The starting design is an antibody Fv set against a bacterial CENP-V/GFA domain-containing protein. All structures and outcomes here are computed, and none has been checked by experiment.

Target: MGLTGGCQCGAIRYEVEGDPLTHALCHCIDCRRSAGAPMVAWTMFPTEAIRITGAPTTYASSTHGRRMFCSTCGTGLFYTNDQNLPGITDIQSATFDDPDAVPAQAHVQTADRIGWMENAHELPSFERYPPQD

Starting design: VH: EVQLVESGGGLVQPGGSLRLSCAASGFDPGDYSIHWVRQAPGKGLEWVASILNDGSDPSYADSVKGRFTISADTSKNTAYLQMNSLRAEDTAVYYCARGLVEVFLHPFLFLYWGQGTLVTVSS VL: DIQMTQSPSSLSASVGDRVTITCRASQSIDRYLAWYQQKPGKAPKLLIYSAKYRFSGVPSRFSGSRSGTDFTLTISSLQPEDFATYYCQQTGFPPGTFGQGTKVEIK

A model of the two together, with the target as the first chain:
Amino acid sequence: MGLTGGCQCGAIRYEVEGDPLTHALCHCIDCRRSAGAPMVAWTMFPTEAIRITGAPTTYASSTHGRRMFCSTCGTGLFYTNDQNLPGITDIQSATFDDPDAVPAQAHVQTADRIGWMENAHELPSFERYPPQD
Amino acid sequence: EVQLVESGGGLVQPGGSLRLSCAASGFDPGDYSIHWVRQAPGKGLEWVASILNDGSDPSYADSVKGRFTISADTSKNTAYLQMNSLRAEDTAVYYCARGLVEVFLHPFLFLYWGQGTLVTVSS
Amino acid sequence: DIQMTQSPSSLSASVGDRVTITCRASQSIDRYLAWYQQKPGKAPKLLIYSAKYRFSGVPSRFSGSRSGTDFTLTISSLQPEDFATYYCQQTGFPPGTFGQGTKVEIK
């Protein structure tokens, strides 16, 4: 059974067959700025394994890099680089319908990691909001 | 167009040294690994060494440890293989190949290869 | 080290034939296997990765499959440009071991 997912508003959906080639948490500056997030989770798949419904908008982030997102709701979805990753499409794994189906395996690009993210797991945590007293 | 170009091969006597270069061009900026893979005449392929393009994380096959040194110069997009104490069994075509650091579960997957440079070790 | 044993070492075939090449790993390598094609005097070219996915630009007559530690490359209808040597490689673990190769020759 494959994985499914999509953008927040539902205008773009995808199905993917098989296991990802890798699942990584990327801390690089470009990913952080592109998503507006301290890190981005990526699952790599062969492009032919992915079926997309809807029309994502593409931003040319470099000569060969392409970031694809939903122009209606802003959700980042895919990344390709036909030179560095030919035939491979990255999917932002937080956009899976079941994001726990495939666990992340490593942090990458931690040279660019926001300093306070190194120990984020040590921050106080609350199942909901912190107590008001 | 992306290219990997090896140079520095030639004829050398046993016990001698050679330095191979692998120049990368046409790639976007970013992290990658460079590998050396050799093929003796009429034989199969054997991985030799690898390094990240920033010069970190060199790794070697057991058959060359202590004799070969891999290095990289980020400013020139070039990796080097210093081969010392060469033996007849080191005779081969030496290819450089690019690994995908982003596909870290497949570190030995080689999408791009150079055309190779011949090293002949004989008296 | 993980050993990769290819069979056959060579085969002769005609244009249009179905060709099957096998590769056995000495231990589990999951799906971390690639197939390469090499023509004389040329560098290898990637055909199949992760056991079954065709690399960009590879014709659909090439396919890969896995059963446990046994891997198969199939060429469904051999073409003149397919006469070459084929290598499998385990891609996941040092030293990235290659099989010894299978030469496909014209009959």
């Amino acid at each position: 059974m494959g994985l499914t997912g999509g953008c927040q508003c539902g205008a773009i959906r995808y199905e993917v067959e098989g296991d990802p080639l890798t699942h990584a948490l990327c801390h690089c500056i470009d990913c952080r700025r592109s998503a507006g997030a301290p890190m981005v989770a990526w699952t790599m798949f062969p492009t032919e394994a992915i079926r997309i419904t809807g029309a994502p908008t593409t931003y040319a982030s470099s000569t060969h890099g392409r970031r694809m997102f939903c122009s209606t709701c802003g959700t980042g979805l895919f990344y390709t680089n036909d030179q560095n990753l030919p035939g491979i499409t990255d999917i932002q794994s937080a956009t899976f319908d079941d994001p726990d189906a495939v666990p992340a395996q490593a942090h990458v690009q931690t040279a660019d990691r926001i300093g306070w993210m190194e120990n984020a797991h040590e921050l106080p945590s609350f199942e909901r909001y912190p107590p008001q007293d | 167009e992306v290219q990997l170009v090896e140079s520095g091969g030639g004829l050398v006597q046993p016990g001698g040294s050679l330095r191979l270069s692998c120049a990368a061009s046409g790639f976007d900026p970013g992290d990658y690994s460079i590998h050396w893979v050799r093929q003796a005449p009429g034989k199969g392929l054997e991985w030799v060494a690898s390094i990240l393009n920033d010069g970190s994380d060199p790794s070697y096959a057991d058959s060359v440890k202590g004799r070969f040194t891999i290095s990289a110069d980020t400013s020139k997009n070039t990796a080097y293989l210093q081969m010392n104490s060469l033996r007849a069994e080191d005779t081969a075509v030496y290819y450089c190949a690019r690994g995908l650091v982003e596909v870290f579960l497949h570190p030995f997957l080689f999408l791009y290869w150079g055309q190779g440079t011949l090293v002949t070790v004989s008296s | 080290d993980i050993q990769m044993t290819q069979s056959p070492s060579s085969l002769s075939a005609s244009v249009g034939d179905r060709v099957t090449i096998t590769c056995r790993a000495s231990q589990s390598i999951d799906r971390y296997l690639a197939w390469y094609q090499q023509k004389p005097g040329k560098a290898p070219k990637l055909l199949i990765y992760s056991a079954k996915y065709r690399f960009s630009g590879v014709p659909s007559r090439f396919s890969g499959s896995r059963s446990g530690t046994d891997f198969t490359l199939t060429i469904s209808s051999l073409q003149p440009e397919d006469f070459a040597t084929y290598y499998c490689q385990q891609t996941g673990f040092p030293p990235g071991t290659f099989g010894q190769g299978t030469k496909v020759e014209i009959k």

Numbering runs sequentially along each chain. Binder residues are marked VH or VL, and the rest belong to the target.

CDR-H3 lies across the target's strands, with VH Glu102 through Leu105 reaching Thr22, Met44 and the stretch from Gln105 to Val108. CDR-H1 meets His64, Gln83 and Gln109. VL Tyr49 and Tyr53 cover Pro46, while VL Phe55 joins VH Leu111 and Tyr112 around Pro86. Each step is compared with the incumbent, the best design so far.

The first swap is VH Val103Leu, where valine rests against Thr22 and Met44. It comes out ahead in the prediction and is carried forward. Leucine keeps Met44 and trades Thr22 for Leu21 and Ile88, although CDR-H1 loses contacts with Gln83. The longer side chain probably reaches further into this hydrophobic patch.

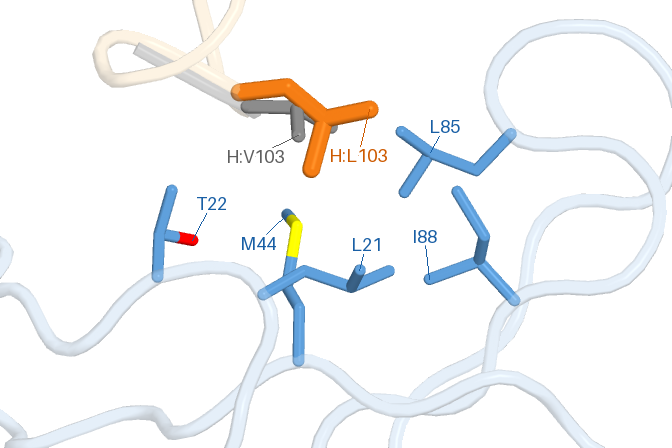
VH Val103Leu, with the old side chain in gray, the new one in orange, and target residues Leu21, Thr22, Met44, Leu85 and Ile88 in blue. Throughout, dashed lines are the polar contacts of just the one model drawn; some don't hold up in repeat predictions, and the text doesn't count them.

VL Ser56Ile changes a serine that now lies against Pro86. The design ranks better and becomes the incumbent. Isoleucine touches both Pro86 and Gly87, and its extra carbon may suit a stretch of loop with no polar side chains to satisfy.

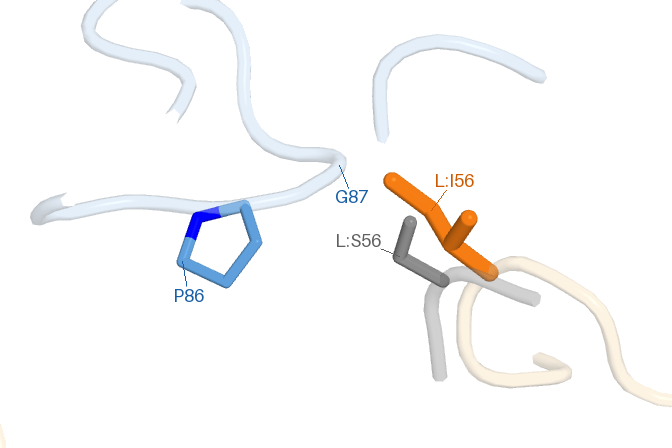
VL Ser56Ile beside target Pro86 and Gly87.

VH Phe27Glu and VH Leu105Ile arrive together. The phenylalanine only grazes Gln83 and Asn84, and the leucine contacts Thr22. The pair is predicted to weaken binding and is dropped. Ile105 keeps Thr22, while Glu27 meets Thr63 and hydrogen-bonds to Gln83 through its own backbone. Next door, VH Asp28 loses hydrogen bonds to His64 and Asn84. Replacing a ring with a charge may unsettle CDR-H1, but either swap could be responsible.

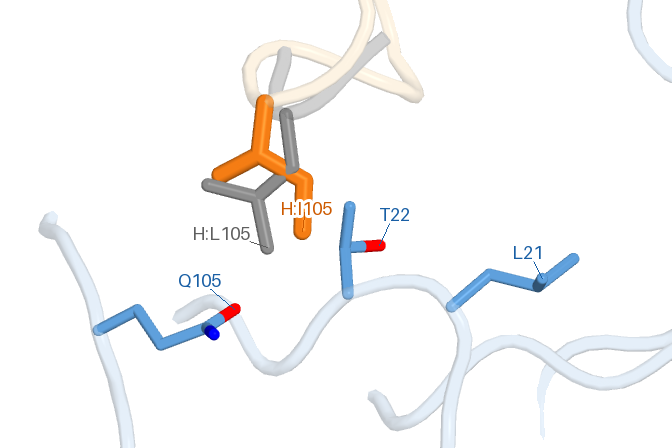
VH Leu105Ile with target Leu21, Thr22 and Gln105.

Next, VL Ile56Leu replaces the isoleucine on Pro86 and Gly87 with its isomer. The ranking is essentially unchanged, so isoleucine stays. Leucine only brushes those residues, suggesting that a snug fit is not essential here.

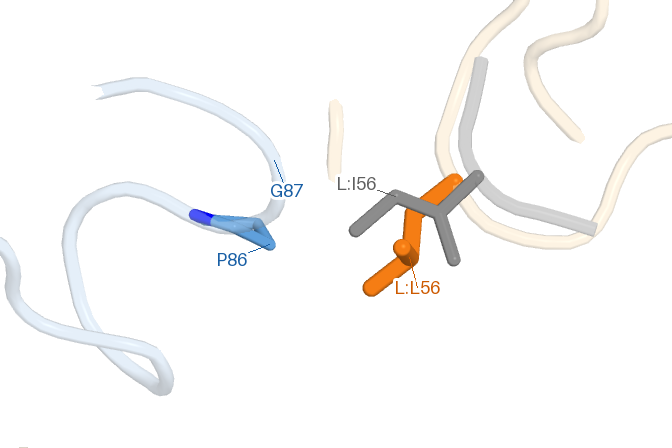
VL Ile56Leu near target Pro86 and Gly87.

VH Arg98Gly removes a side chain at the base of CDR-H3 that, in the incumbent, makes only slight contact with Asn84. The design falls far behind in the prediction. Glycine has no lasting target contact, and VL Ile56 loses Gly87. Such small changes hardly explain the drop. More likely, the loop needs a substantial side chain here for support, and glycine leaves it too flexible.

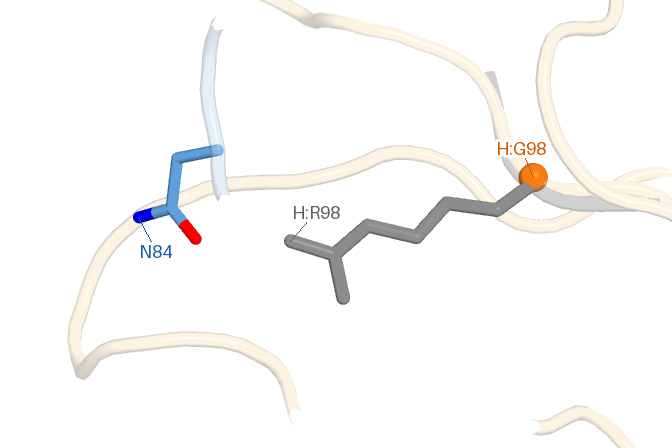
VH Arg98Gly next to target Asn84.

With VL Ile56Thr, the residue covering Pro86 and Gly87 becomes smaller and more polar. The prediction shows no real difference, and the incumbent stands. Threonine makes only glancing contact, so close packing cannot fully explain the earlier gain. A little more carbon than serine offers may be enough.

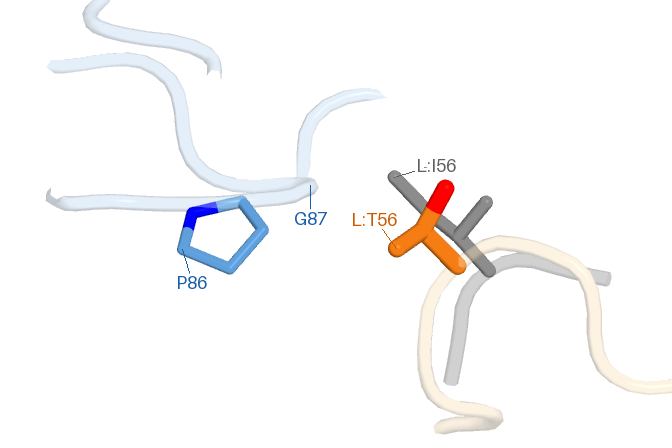
VL Ile56Thr alongside target Pro86 and Gly87.

The next step pairs VH Glu102Leu with VL Tyr49Pro. The glutamate lies against Met44 and Leu85, and the tyrosine against Leu21 and Pro46. Together the swaps are predicted to destabilize the complex severely, and neither is kept. Leu102 contacts Met44 and Val108 and hydrogen-bonds to Thr22 through its backbone, but Pro49 scarcely reaches Pro46. A new salt bridge from VL Arg31 to Asp19 does not rescue the design. Proline plausibly strips away aromatic cover and strains the framework, though its effect is not isolated.

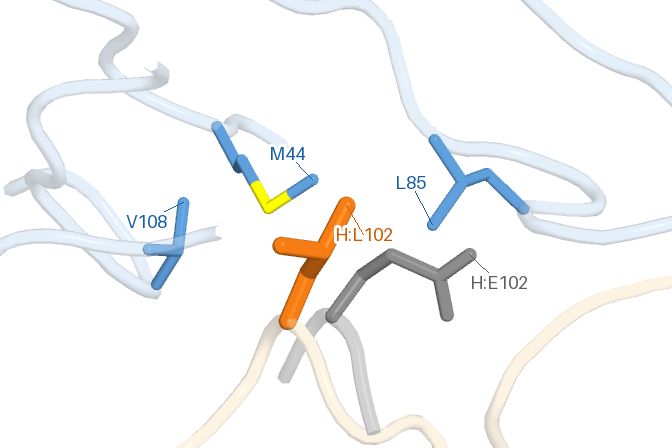
VH Glu102Leu among target Met44, Leu85 and Val108.

VH Leu111Tyr and VL Tyr53Ile alter residues that sit on Pro86 and Pro46, respectively. The result ranks level with the incumbent and is set aside. Both prolines stay covered, and Tyr111 adds a hydrogen bond to the Asn84 backbone, while VH Leu105 loses Thr22 and VL Tyr49 loses Pro46. Gains and losses may cancel.

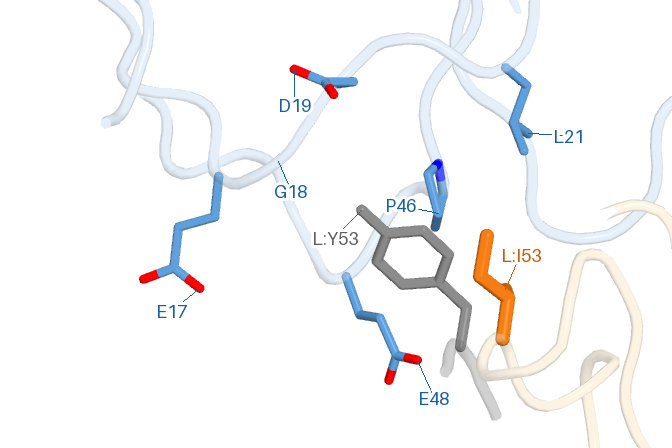
VL Tyr53Ile with target Glu17, Gly18, Asp19, Leu21, Pro46 and Glu48.

In VH Leu100Ile, the outgoing leucine sits at the fringe of Asn84 and Leu85. Predicted binding holds steady, and leucine remains. Isoleucine settles against Leu85, but the position seems indifferent to where the side chain branches.

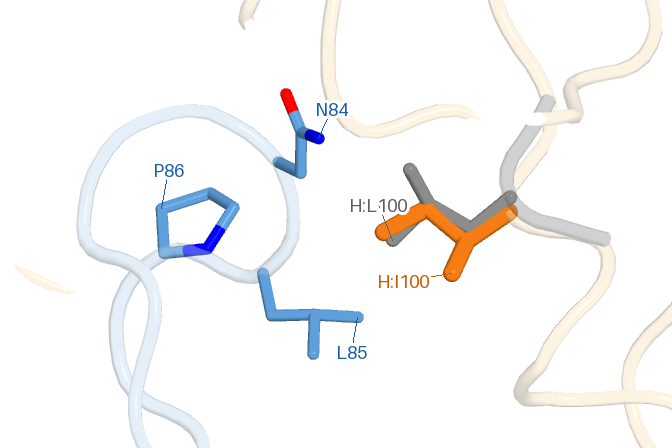
VH Leu100Ile by target Asn84, Leu85 and Pro86.

VH Phe104Leu replaces a ring spread over Thr22, Ala24, Gln105 and Ala106. This design ranks worse and is discarded. Leucine gives up those contacts for Val108, and VH Leu105 slips off Thr22. A flat ring probably spans these neighboring strands better than a smaller, branched side chain.

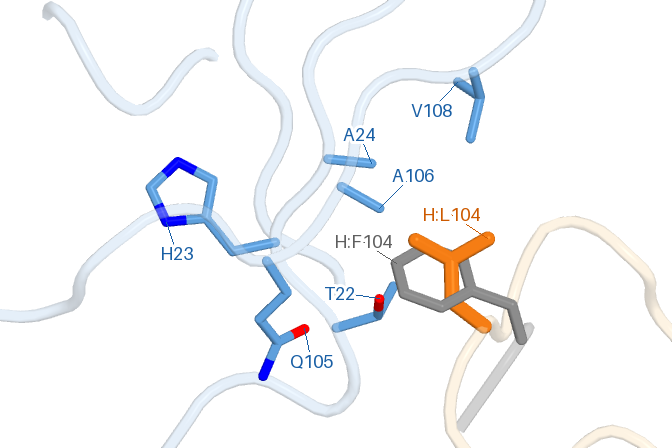
VH Phe104Leu against target Thr22, His23, Ala24, Gln105, Ala106 and Val108.

VH Pro29Gln and VH Arg98Lys change residues that both just skim Asn84. The pair comes out even in the prediction and is not adopted. Gln29 finds no steady target contact, and Lys98 skims Asn84 as before. This fits the idea that a long side chain can support the base of CDR-H3 without being arginine.

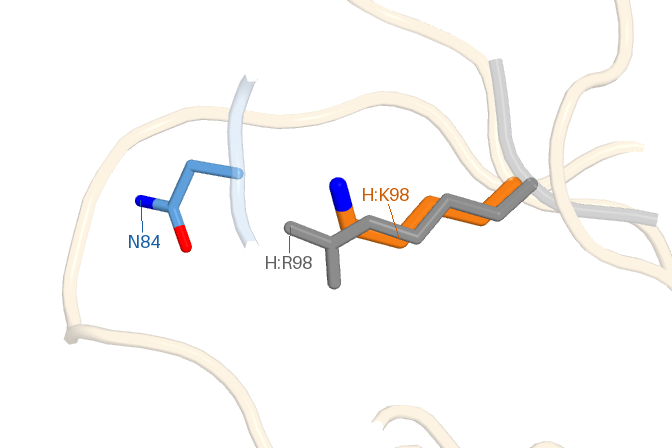
VH Arg98Lys close to target Asn84.

VH Phe104Tyr adds a hydroxyl to the ring on Thr22, Ala24, Gln105 and Ala106. The swap is predicted to weaken binding, so phenylalanine stays. Tyrosine keeps that packing and hydrogen-bonds to the His23 backbone, but VH Asp28 loses its bonds to Ser62, His64 and Asn81. Accommodating the hydroxyl may shift the whole binder, at a cost that new bonds to Gln83 and Asn84 do not repay.

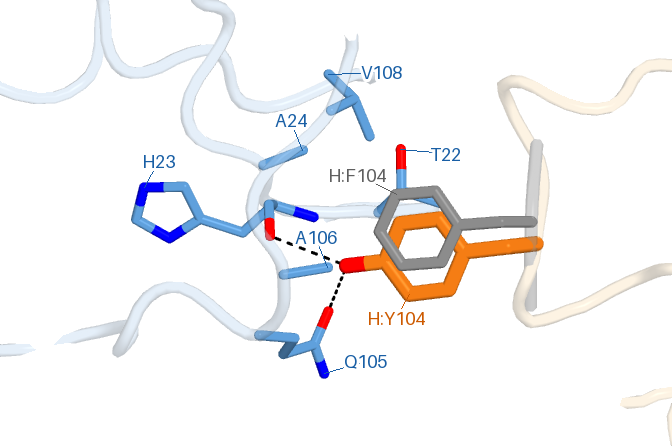
VH Phe104Tyr over target Thr22, His23, Ala24, Gln105, Ala106 and Val108.

VH Arg98Tyr comes with VH His106Tyr, replacing residues in marginal contact with Asn84 and Leu21, respectively. The combination is predicted to stabilize the complex and becomes the incumbent. Tyr98 hydrogen-bonds to the Asn84 backbone, Tyr106 rests on Leu21, and VH Asp28 gains contacts with Ser62, Thr63 and Gly65. The rings seem to firm up loose edges while keeping bulk at the loop's base, though neither can be credited alone.

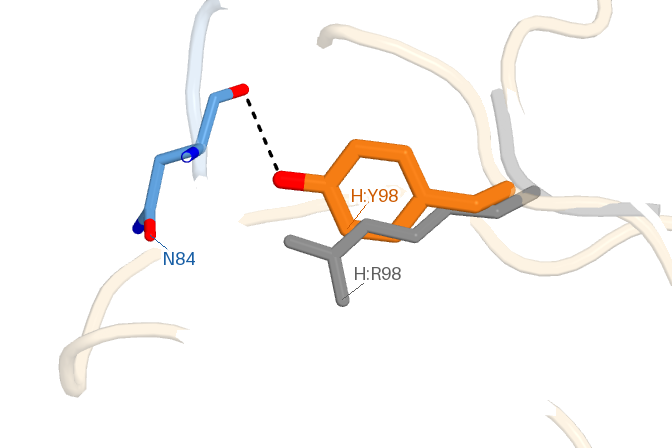
VH Arg98Tyr facing target Asn84.

VH Leu103Pro and VH Tyr106Gln change the leucine on Leu21, Met44 and Ile88 and the tyrosine on Leu21. The design ranks far worse, and both swaps are dropped. Pro103 touches Val108 instead, Gln106 has no stable target contact, and VH Glu102 loses its backbone hydrogen bond to Thr22. The hydrophobic patch loses much of its cover, and proline may also distort the loop.

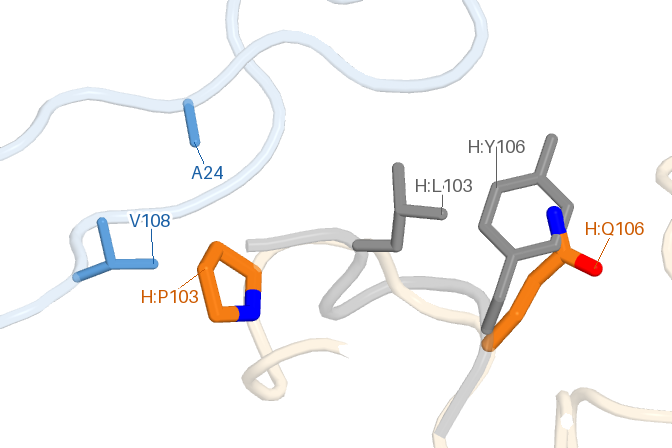
VH Leu103Pro and Tyr106Gln, with the old binder laid onto the new pose, near target Ala24 and Val108.

The best design overall carries VH Arg98Tyr, Val103Leu and His106Tyr, plus VL Ser56Ile. It ranks far better than the start, and its interface is predicted with confidence.

Final design: VH: EVQLVESGGGLVQPGGSLRLSCAASGFDPGDYSIHWVRQAPGKGLEWVASILNDGSDPSYADSVKGRFTISADTSKNTAYLQMNSLRAEDTAVYYCAYGLVELFLYPFLFLYWGQGTLVTVSS VL: DIQMTQSPSSLSASVGDRVTITCRASQSIDRYLAWYQQKPGKAPKLLIYSAKYRFIGVPSRFSGSRSGTDFTLTISSLQPEDFATYYCQQTGFPPGTFGQGTKVEIK

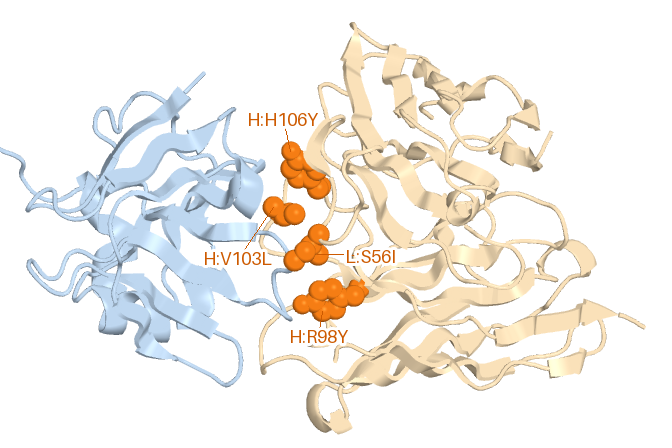
The final complex, with the target in pale blue, the binder in pale orange and side chains that differ from the start as orange spheres.

For this target, the predictions favor a hydrophobic CDR-H3 tip: leucine at VH 103 for Leu21, Met44 and Ile88, and phenylalanine at VH 104 across Thr22, Ala24, Gln105 and Ala106. VH 98 appears to need a large side chain, and tyrosines at VH 98 and 106 do well as a pair, meeting Asn84 and Leu21. Near Pro86, VL 56 accepts isoleucine, leucine or threonine, with serine less favored. Around this core, the best model keeps aromatic cover on Leu21 and Pro46 and the hydrogen bonds of VH Asp28.

The predictions argue against glycine at VH 98 and against leucine or tyrosine at VH 104. Prolines at VH 103 and VL 49 and glutamate at VH 27 are also suspect, though each is tried only alongside another swap. An added hydrogen bond or salt bridge is no guarantee of a predicted gain when contacts elsewhere give way.